Mutational analysis of a nanobody against an arrestin-like domain protein

The binder covers a surface of strands and adjoining loops, bearing both charged and nonpolar side chains, on an arrestin-like N-terminal domain-containing protein from a marine sediment metagenome. All structures and effects on binding reported here come from computation, not from experiment.

Target sequence: MFYEFDLTIPANTPKSAPAELEVFLSAGIVKQVEIQIPRGCRSLVHTIAVRGIHQVWPSNPDGSHKGDDARIVFNEDYDLVDPPHGFMLRGWSPDTSYIHVVTWRFQVVVVPVSEVKQPVKKKGILSALMNKGGS

Starting nanobody: QVQLVESGGGLVQAGGSLRLSCAASGSTFIILQMGWYRQAPGKQREVVATSLSDGKTYYADSVKGRFTISRDNDKNTVDLQMNNLKPEDTADYYCRAQVLLSSGGYRGYWGQGTQVTVSS

Computed backbone of the complex, before any changes:
Amino acid sequence: MFYEFDLTIPANTPKSAPAELEVFLSAGIVKQVEIQIPRGCRSLVHTIAVRGIHQVWPSNPDGSHKGDDARIVFNEDYDLVDPPHGFMLRGWSPDTSYIHVVTWRFQVVVVPVSEVKQPVKKKGILSALMNKGGS
Amino acid sequence: QVQLVESGGGLVQAGGSLRLSCAASGSTFIILQMGWYRQAPGKQREVVATSLSDGKTYYADSVKGRFTISRDNDKNTVDLQMNNLKPEDTADYYCRAQVLLSSGGYRGYWGQGTQVTVSS
């Protein structure tokens, strides 16, 4: 499944109070992410994706996606099986004179939790029952 | 590289309570999310409750108001307090964690599970 979201970043948006958009996907594995930075940004427009307290993309905590008329595309295997199935998109643009819209695109392979690999529990439970404490 | 160990399962009468606990250990990692899942005989595994690193929680409709998830980020533990238990809550309960490994990569891990049986 493919998802597309537009993050609108007002002119001169500070990092301390970024533009935010909460987005929701299907449960599954995020296989590819694309970020489209419009013309005129001159690397002054920044965007990241966050889940919980953790910056997911880019992985380096001091980093951001930026550019000018740029398409940033990368492959991923992000496990998004557990609810809530979403991210907070953030953007900031200090020293800019215009509104900018960055586009985030996600490719998701839908995988319900019932299809995730079984844990080793069946062996451990059987072993524990037979040994009264083994696993 | 990460191991999850559940405890607290057992047999309880309807209307009773149990507290499940799960501890994560192993190589260096950051816990992004922890949660509890269950699988009853002949049914698909389903989410019960999850807790994100920012404290946001999710509950399945069938357990909302009766179950409470809590986590201790310093101890890498997640607990499930189960109150007013019903026979329909009988299942194997599995701990799950999504982590970021220090070697890189986002990985999901499962515990071995613990059996909860609720008798009428």

Residues are numbered sequentially along each chain, not by an antibody scheme. Every mutation is made in the nanobody, on the best design so far, called the parent.

1. The first mutation is arginine 96 to asparagine, in CDR3, where the arginine forms salt bridges with the target's Asp79 and Asp82. According to the structural model, it greatly decreases binding, and the parent is kept. The mutant cannot be placed reliably on the target, probably because a short, neutral amide cannot offset these acidic residues.

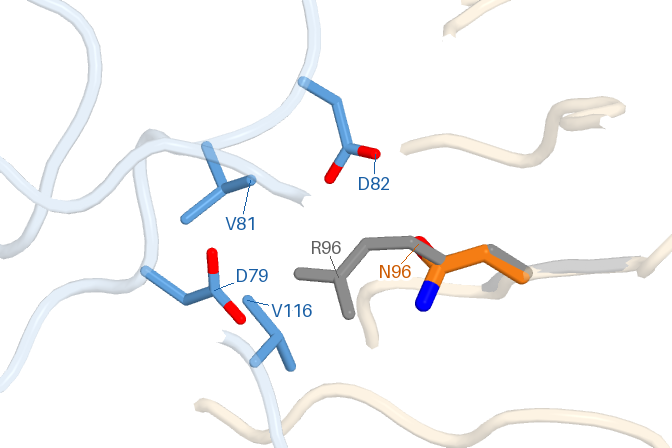
Arginine 96 (old, gray) to asparagine (new, orange), overlaid on the parent's pose with target Asp79 and Asp82 (blue). Each close-up shows one of several predicted models, with close polar atoms joined by dashes; the text goes by what most predictions agree on, which may be fewer bonds.

2. Glutamine 33 to leucine replaces a CDR1 residue that packs against the target's Asp82 and hydrogen-bonds to its Arg51 and Pro83 backbone. Once leucine is introduced, the predicted interaction strengthens, and this mutant becomes the parent. Leu33 retains only the Asp82 contact, while the binder's Gln98 gains packing against target Asp79. Nonpolar packing may be worth more here than the lost hydrogen bonds, although the contacts alone do not establish this.

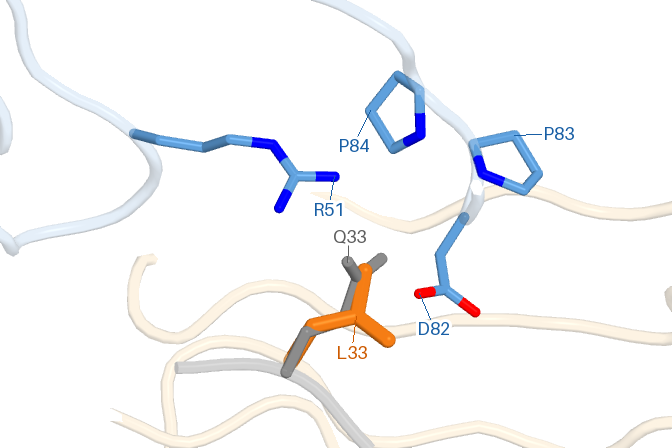
Glutamine 33 to leucine, with target Arg51, Asp82 and Pro83.

3. Leucine 32 to threonine alters a CDR1 residue resting on the target's His54. The mutant is thought to be about as able to bind as the parent, which is retained. Thr32 still meets His54, suggesting that a smaller side chain suffices. Elsewhere, binder Tyr106 loses its hydrogen bond to His54, and binder Arg45 gains contacts with target Val116 and Lys117.

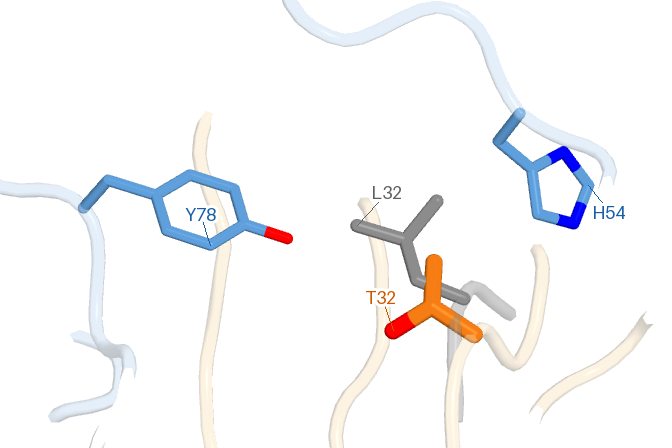
Leucine 32 to threonine, with target His54 and Tyr78.

4. Arginine 96 to glutamine puts a longer amide in place of the partner of target Asp79 and Asp82. This mutation sharply weakens predicted affinity and is discarded. No dependable binding geometry emerges, so greater reach than asparagine apparently does not compensate for the missing charge.

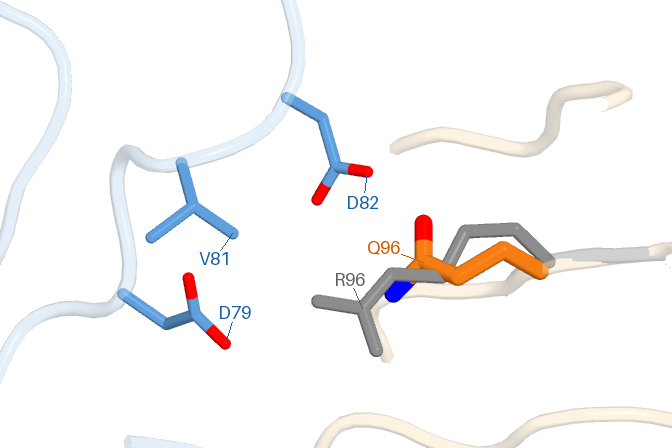
Arginine 96 to glutamine, overlaid on the parent's pose with target Asp79 and Asp82.

5. Arginine 96 to glutamate reverses the charge facing the same target aspartates. The mutant's computed affinity sinks far below that of the parent, which stays. Its placement is uncertain. Repulsion between carboxylates may contribute, but the neutral replacements suggest that losing arginine is damaging enough.

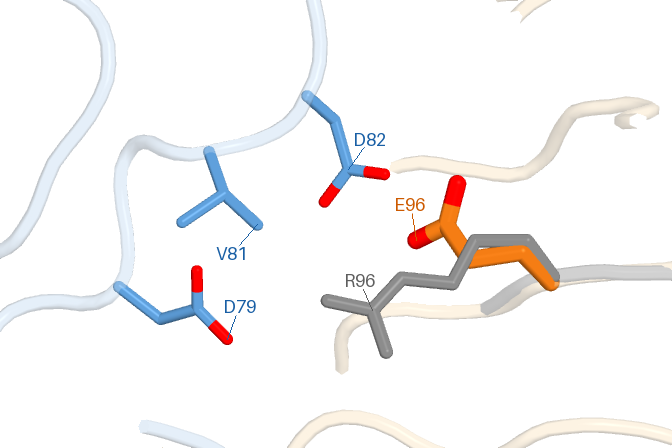
Arginine 96 to glutamate, overlaid on the parent's pose with target Asp79 and Asp82.

6. Arginine 96 to glycine removes the salt-bridging side chain altogether. Predicted affinity turns out far lower, and Arg96 is retained. Again the complex is poorly defined. Since glycine adds no bulk, the likeliest common cause at this position is loss of the long, positive side chain.

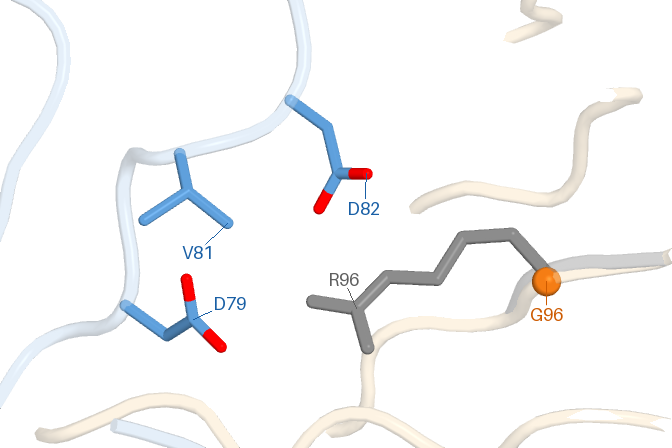
Arginine 96 to glycine, overlaid on the parent's pose with target Asp79 and Asp82.

7. Glutamine 98 to tyrosine changes a CDR3 residue that, in the parent, hydrogen-bonds to the target's Arg51 and Asp79 backbone and packs against Asp79. According to the model, binding decreases steeply, so the parent stands. No trustworthy arrangement is found. The rigid ring may be unable to reproduce the amide's hydrogen bonds in the space available.

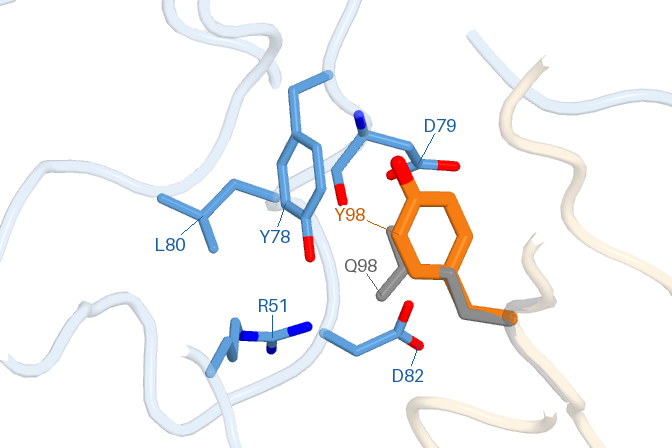
Glutamine 98 to tyrosine, overlaid on the parent's pose with target Arg51, Tyr78 and Asp79.

8. Aspartate 54 to isoleucine affects a CDR2 residue lying against the target's Gly52. With isoleucine in place, the modelled interaction weakens, and the mutation is dropped. Ile54 makes no lasting contact. Binder Ser53 loses its hydrogen bond to the target's Ile53 backbone, and binder Lys56 and Gln98 lose packing against Pro84 and Asp79, respectively. Aspartate, common in turns, may support a loop shape that branched isoleucine disturbs.

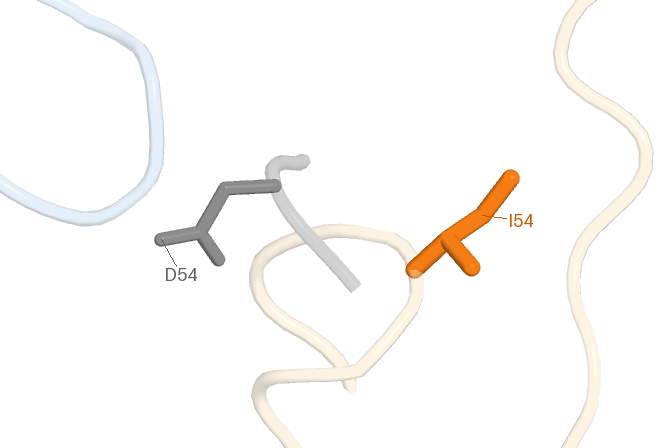
Aspartate 54 to isoleucine, with the parent overlaid on the new pose and no target residue near enough to draw.

9. Glutamine 98 to glutamate keeps the shape of the residue that links target Arg51 and Asp79 but makes it acidic. The mutant is expected to be much less able to bind and is set aside. It cannot be positioned with confidence. Glutamate might pair with Arg51, but it cannot donate a hydrogen bond to the backbone and brings negative charge near Asp79 and Asp82. Together with the tyrosine result, this points to a need for the amide itself.

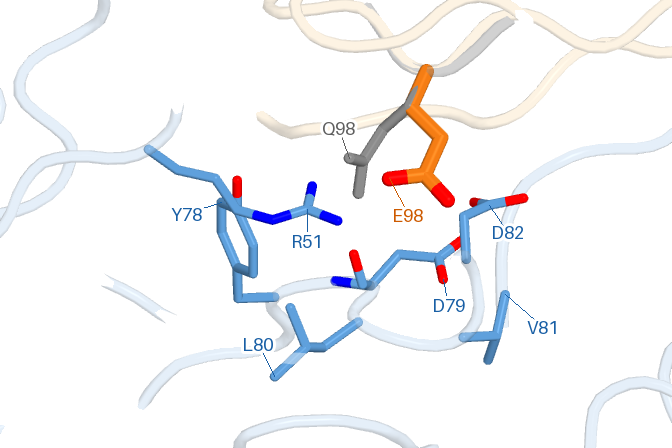
Glutamine 98 to glutamate, overlaid on the parent's pose with target Arg51, Asp79 and Asp82.

10. Glycine 108 to histidine adds a side chain at a CDR3 position that only grazes the target's Asp79. The mutation improves predicted affinity, and the mutant becomes the parent, carrying Leu33 and His108. His108 packs against Asp79 as binder Gln98 gives up that packing, and binder Tyr106 settles against target His54. The polar ring probably fills unused space beside the acidic patch.

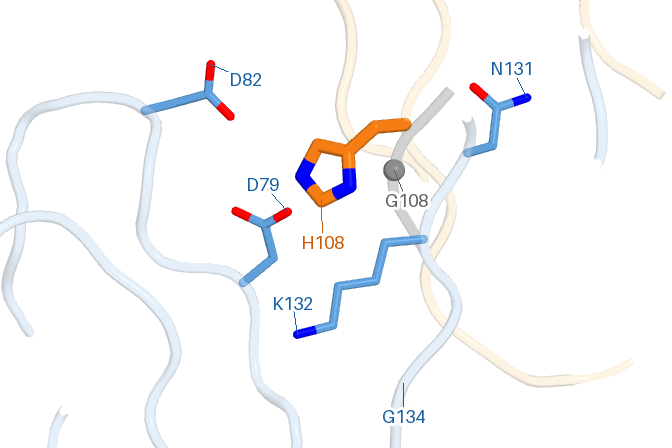
Glycine 108 to histidine, with target Asp79 and Asp82.

11. Leucine 52 to threonine shortens a CDR2 residue packed against the target's Arg51 and Pro84. The mutant's computed affinity falls below that of the parent, which is kept. Thr52 only brushes target Gly52 and Pro84, and binder Lys56 also loses contact with Pro84. Threonine appears too short to span the arginine and the proline ring.

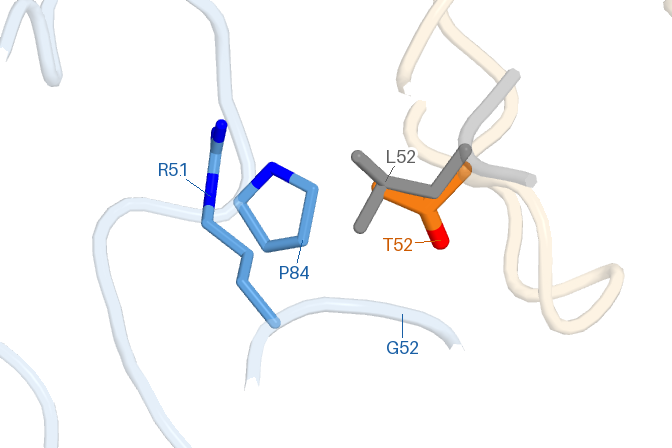
Leucine 52 to threonine, with target Arg51, Gly52 and Pro84.

12. Tyrosine 58 to alanine removes a CDR2 ring that lies against the target's Pro83. Predicted affinity turns out much lower, and the tyrosine stays. The binding mode becomes uncertain. Aromatic rings stack favorably on proline, and a methyl group presumably leaves Pro83 poorly covered.

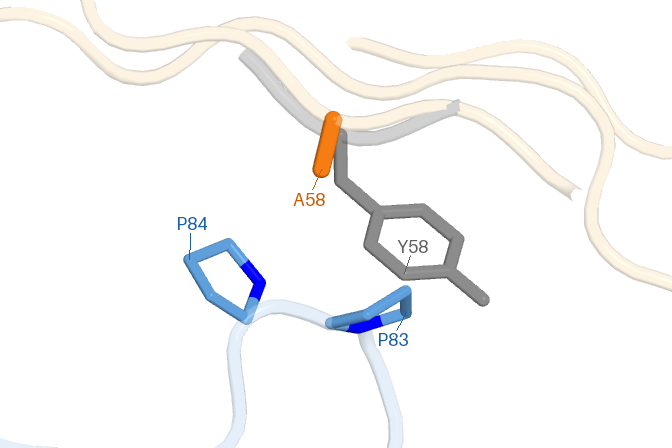
Tyrosine 58 to alanine, overlaid on the parent's pose with target Pro83 and Pro84.

13. Leucine 32 to valine trims the side chain touching the target's His54. According to the model, binding is essentially unaffected, and the parent is unchanged. Val32 keeps the contact, as threonine does. Binder Lys56 loses its packing on target Pro84, and binder Gln98 its hydrogen bond to Arg51, so that bond alone is unlikely to explain the sensitivity of position 98.

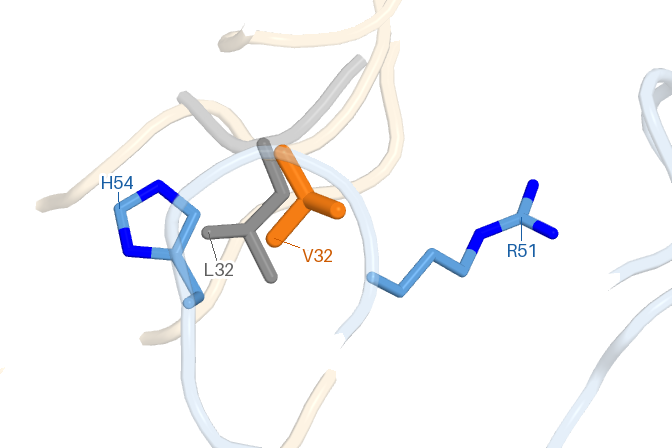
Leucine 32 to valine, with target Arg51 and His54.

14. Threonine 50 to glutamine lengthens a CDR2 residue that packs against the target's Pro83 and hydrogen-bonds to its backbone. Once glutamine is introduced, the predicted interaction weakens severely, and the mutant is rejected. No well-defined complex results. The longer side chain probably crowds the proline and cannot put its donor where the threonine hydroxyl sits.

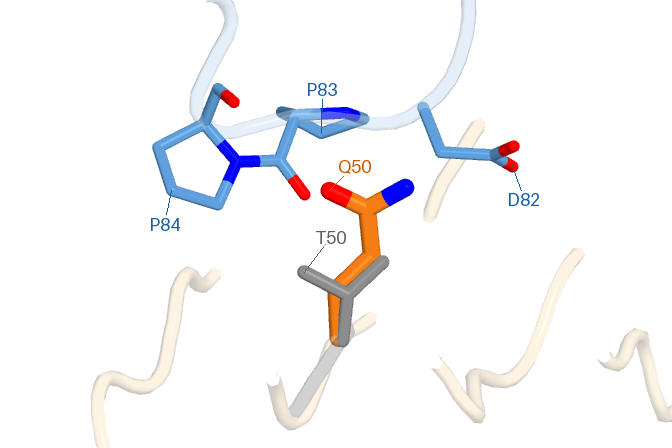
Threonine 50 to glutamine, overlaid on the parent's pose with target Asp82, Pro83 and Pro84.

15. Leucine 32 to phenylalanine enlarges the residue adjoining the target's His54. This mutant is thought to be less able to bind, so Leu32 remains. Phe32 still touches His54, but the binder shifts and its Tyr106 loses hold of that histidine. Binder Ile30 now packs against His54, and His108 hydrogen-bonds to target Asp82. The ring seems too bulky for the original seating.

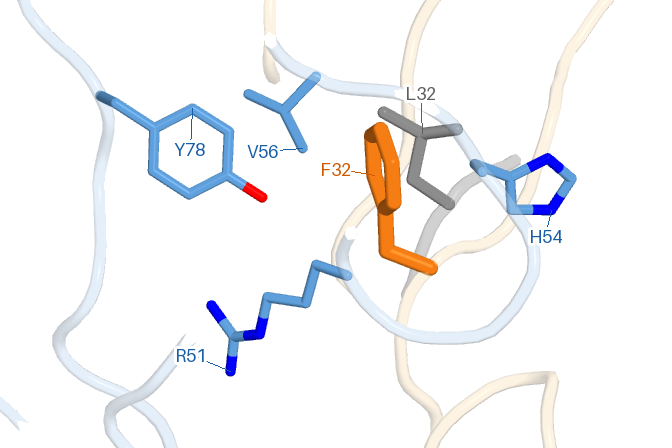
Leucine 32 to phenylalanine, with target His54, Val56 and Tyr78.

16. Leucine 100 to proline alters a CDR3 residue in marginal contact with the target's His54. It leaves predicted affinity about as it is and is not carried forward. Pro100 is equally peripheral. Binder Tyr106 loses its His54 contacts, perhaps offset by new ones from binder Ile30 to target Ile53 and His54, and from binder Leu32 to target Arg51.

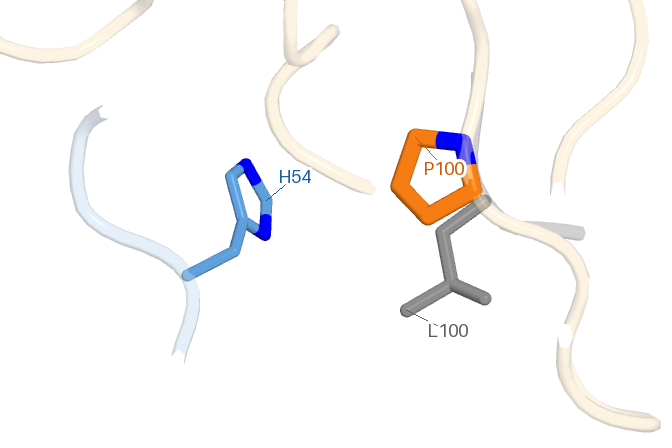
Leucine 100 to proline, with target His54.

17. Arginine 107 to serine replaces a CDR3 residue with no persistent target contact. The mutant's computed affinity stays roughly level with that of the parent, which is retained. The binder shifts, but Ser107 likewise finds no stable partner. Positive charge evidently matters little here, unlike at position 96.

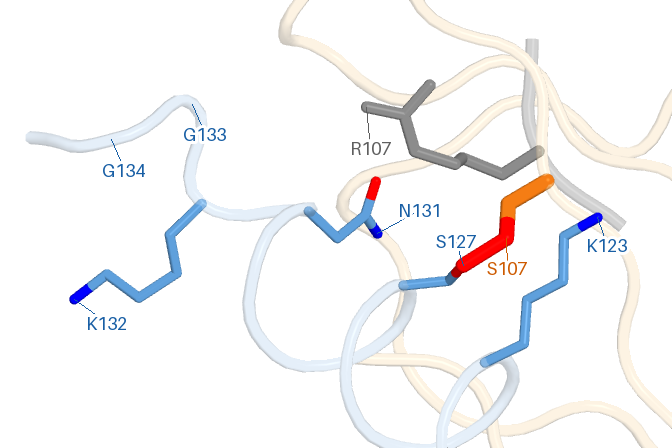
Arginine 107 to serine, with target Lys123, Ser127, Asn131 and Lys132.

18. Serine 53 to histidine changes a CDR2 residue that packs against the target's Ile53 and hydrogen-bonds to its backbone. Predicted affinity turns out essentially unchanged, and the parent is kept. His53 preserves the packing without the hydrogen bond, which is either dispensable or compensated by the larger ring.

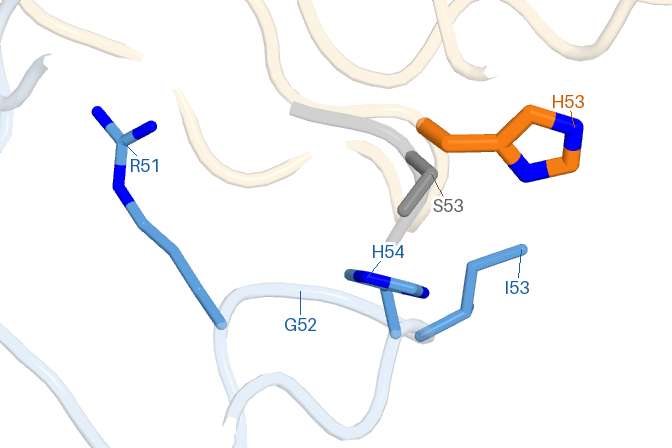
Serine 53 to histidine, with target Gly52, Ile53 and His54.

The best design is the mutant from paragraph 10, combining glutamine 33 to leucine with glycine 108 to histidine. It is predicted to bind far better than the starting nanobody, with a confidently modelled interface.

Final nanobody: QVQLVESGGGLVQAGGSLRLSCAASGSTFIILLMGWYRQAPGKQREVVATSLSDGKTYYADSVKGRFTISRDNDKNTVDLQMNNLKPEDTADYYCRAQVLLSSGGYRHYWGQGTQVTVSS

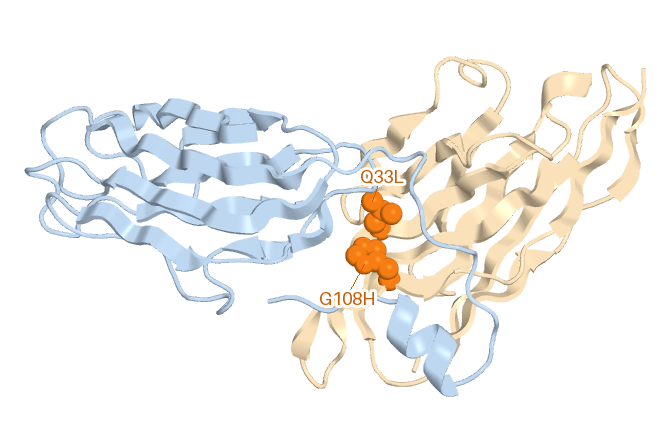
The final complex, with the target pale blue, the binder pale orange and the mutated side chains as orange spheres.

The predictions favor a binder that complements two neighboring features of the target. The acidic patch of Asp79 and Asp82 calls for arginine at binder position 96, which pairs with Asp82 in the final design, and neutral glutamine at 98. Leucine at 33 and histidine at 108 improve the modelled fit around it. The prolines Pro83 and Pro84 call for close packing, supplied by an aromatic ring at 58, compact threonine at 50 and leucine at 52. Aspartate at 54 is preferred to isoleucine, possibly for loop shape. Binder Tyr37 and Lys56 also make polar contacts with target Asp82 and Glu22, respectively, but their importance is untested.

Binder positions 53, 100 and 107 tolerate the replacements tried, and 32 accepts small or medium side chains. The predictions disfavor losing Arg96, placing an acid or aromatic ring at 98, adding bulk at 32 or 50, and shortening the side chains at 52 or 58.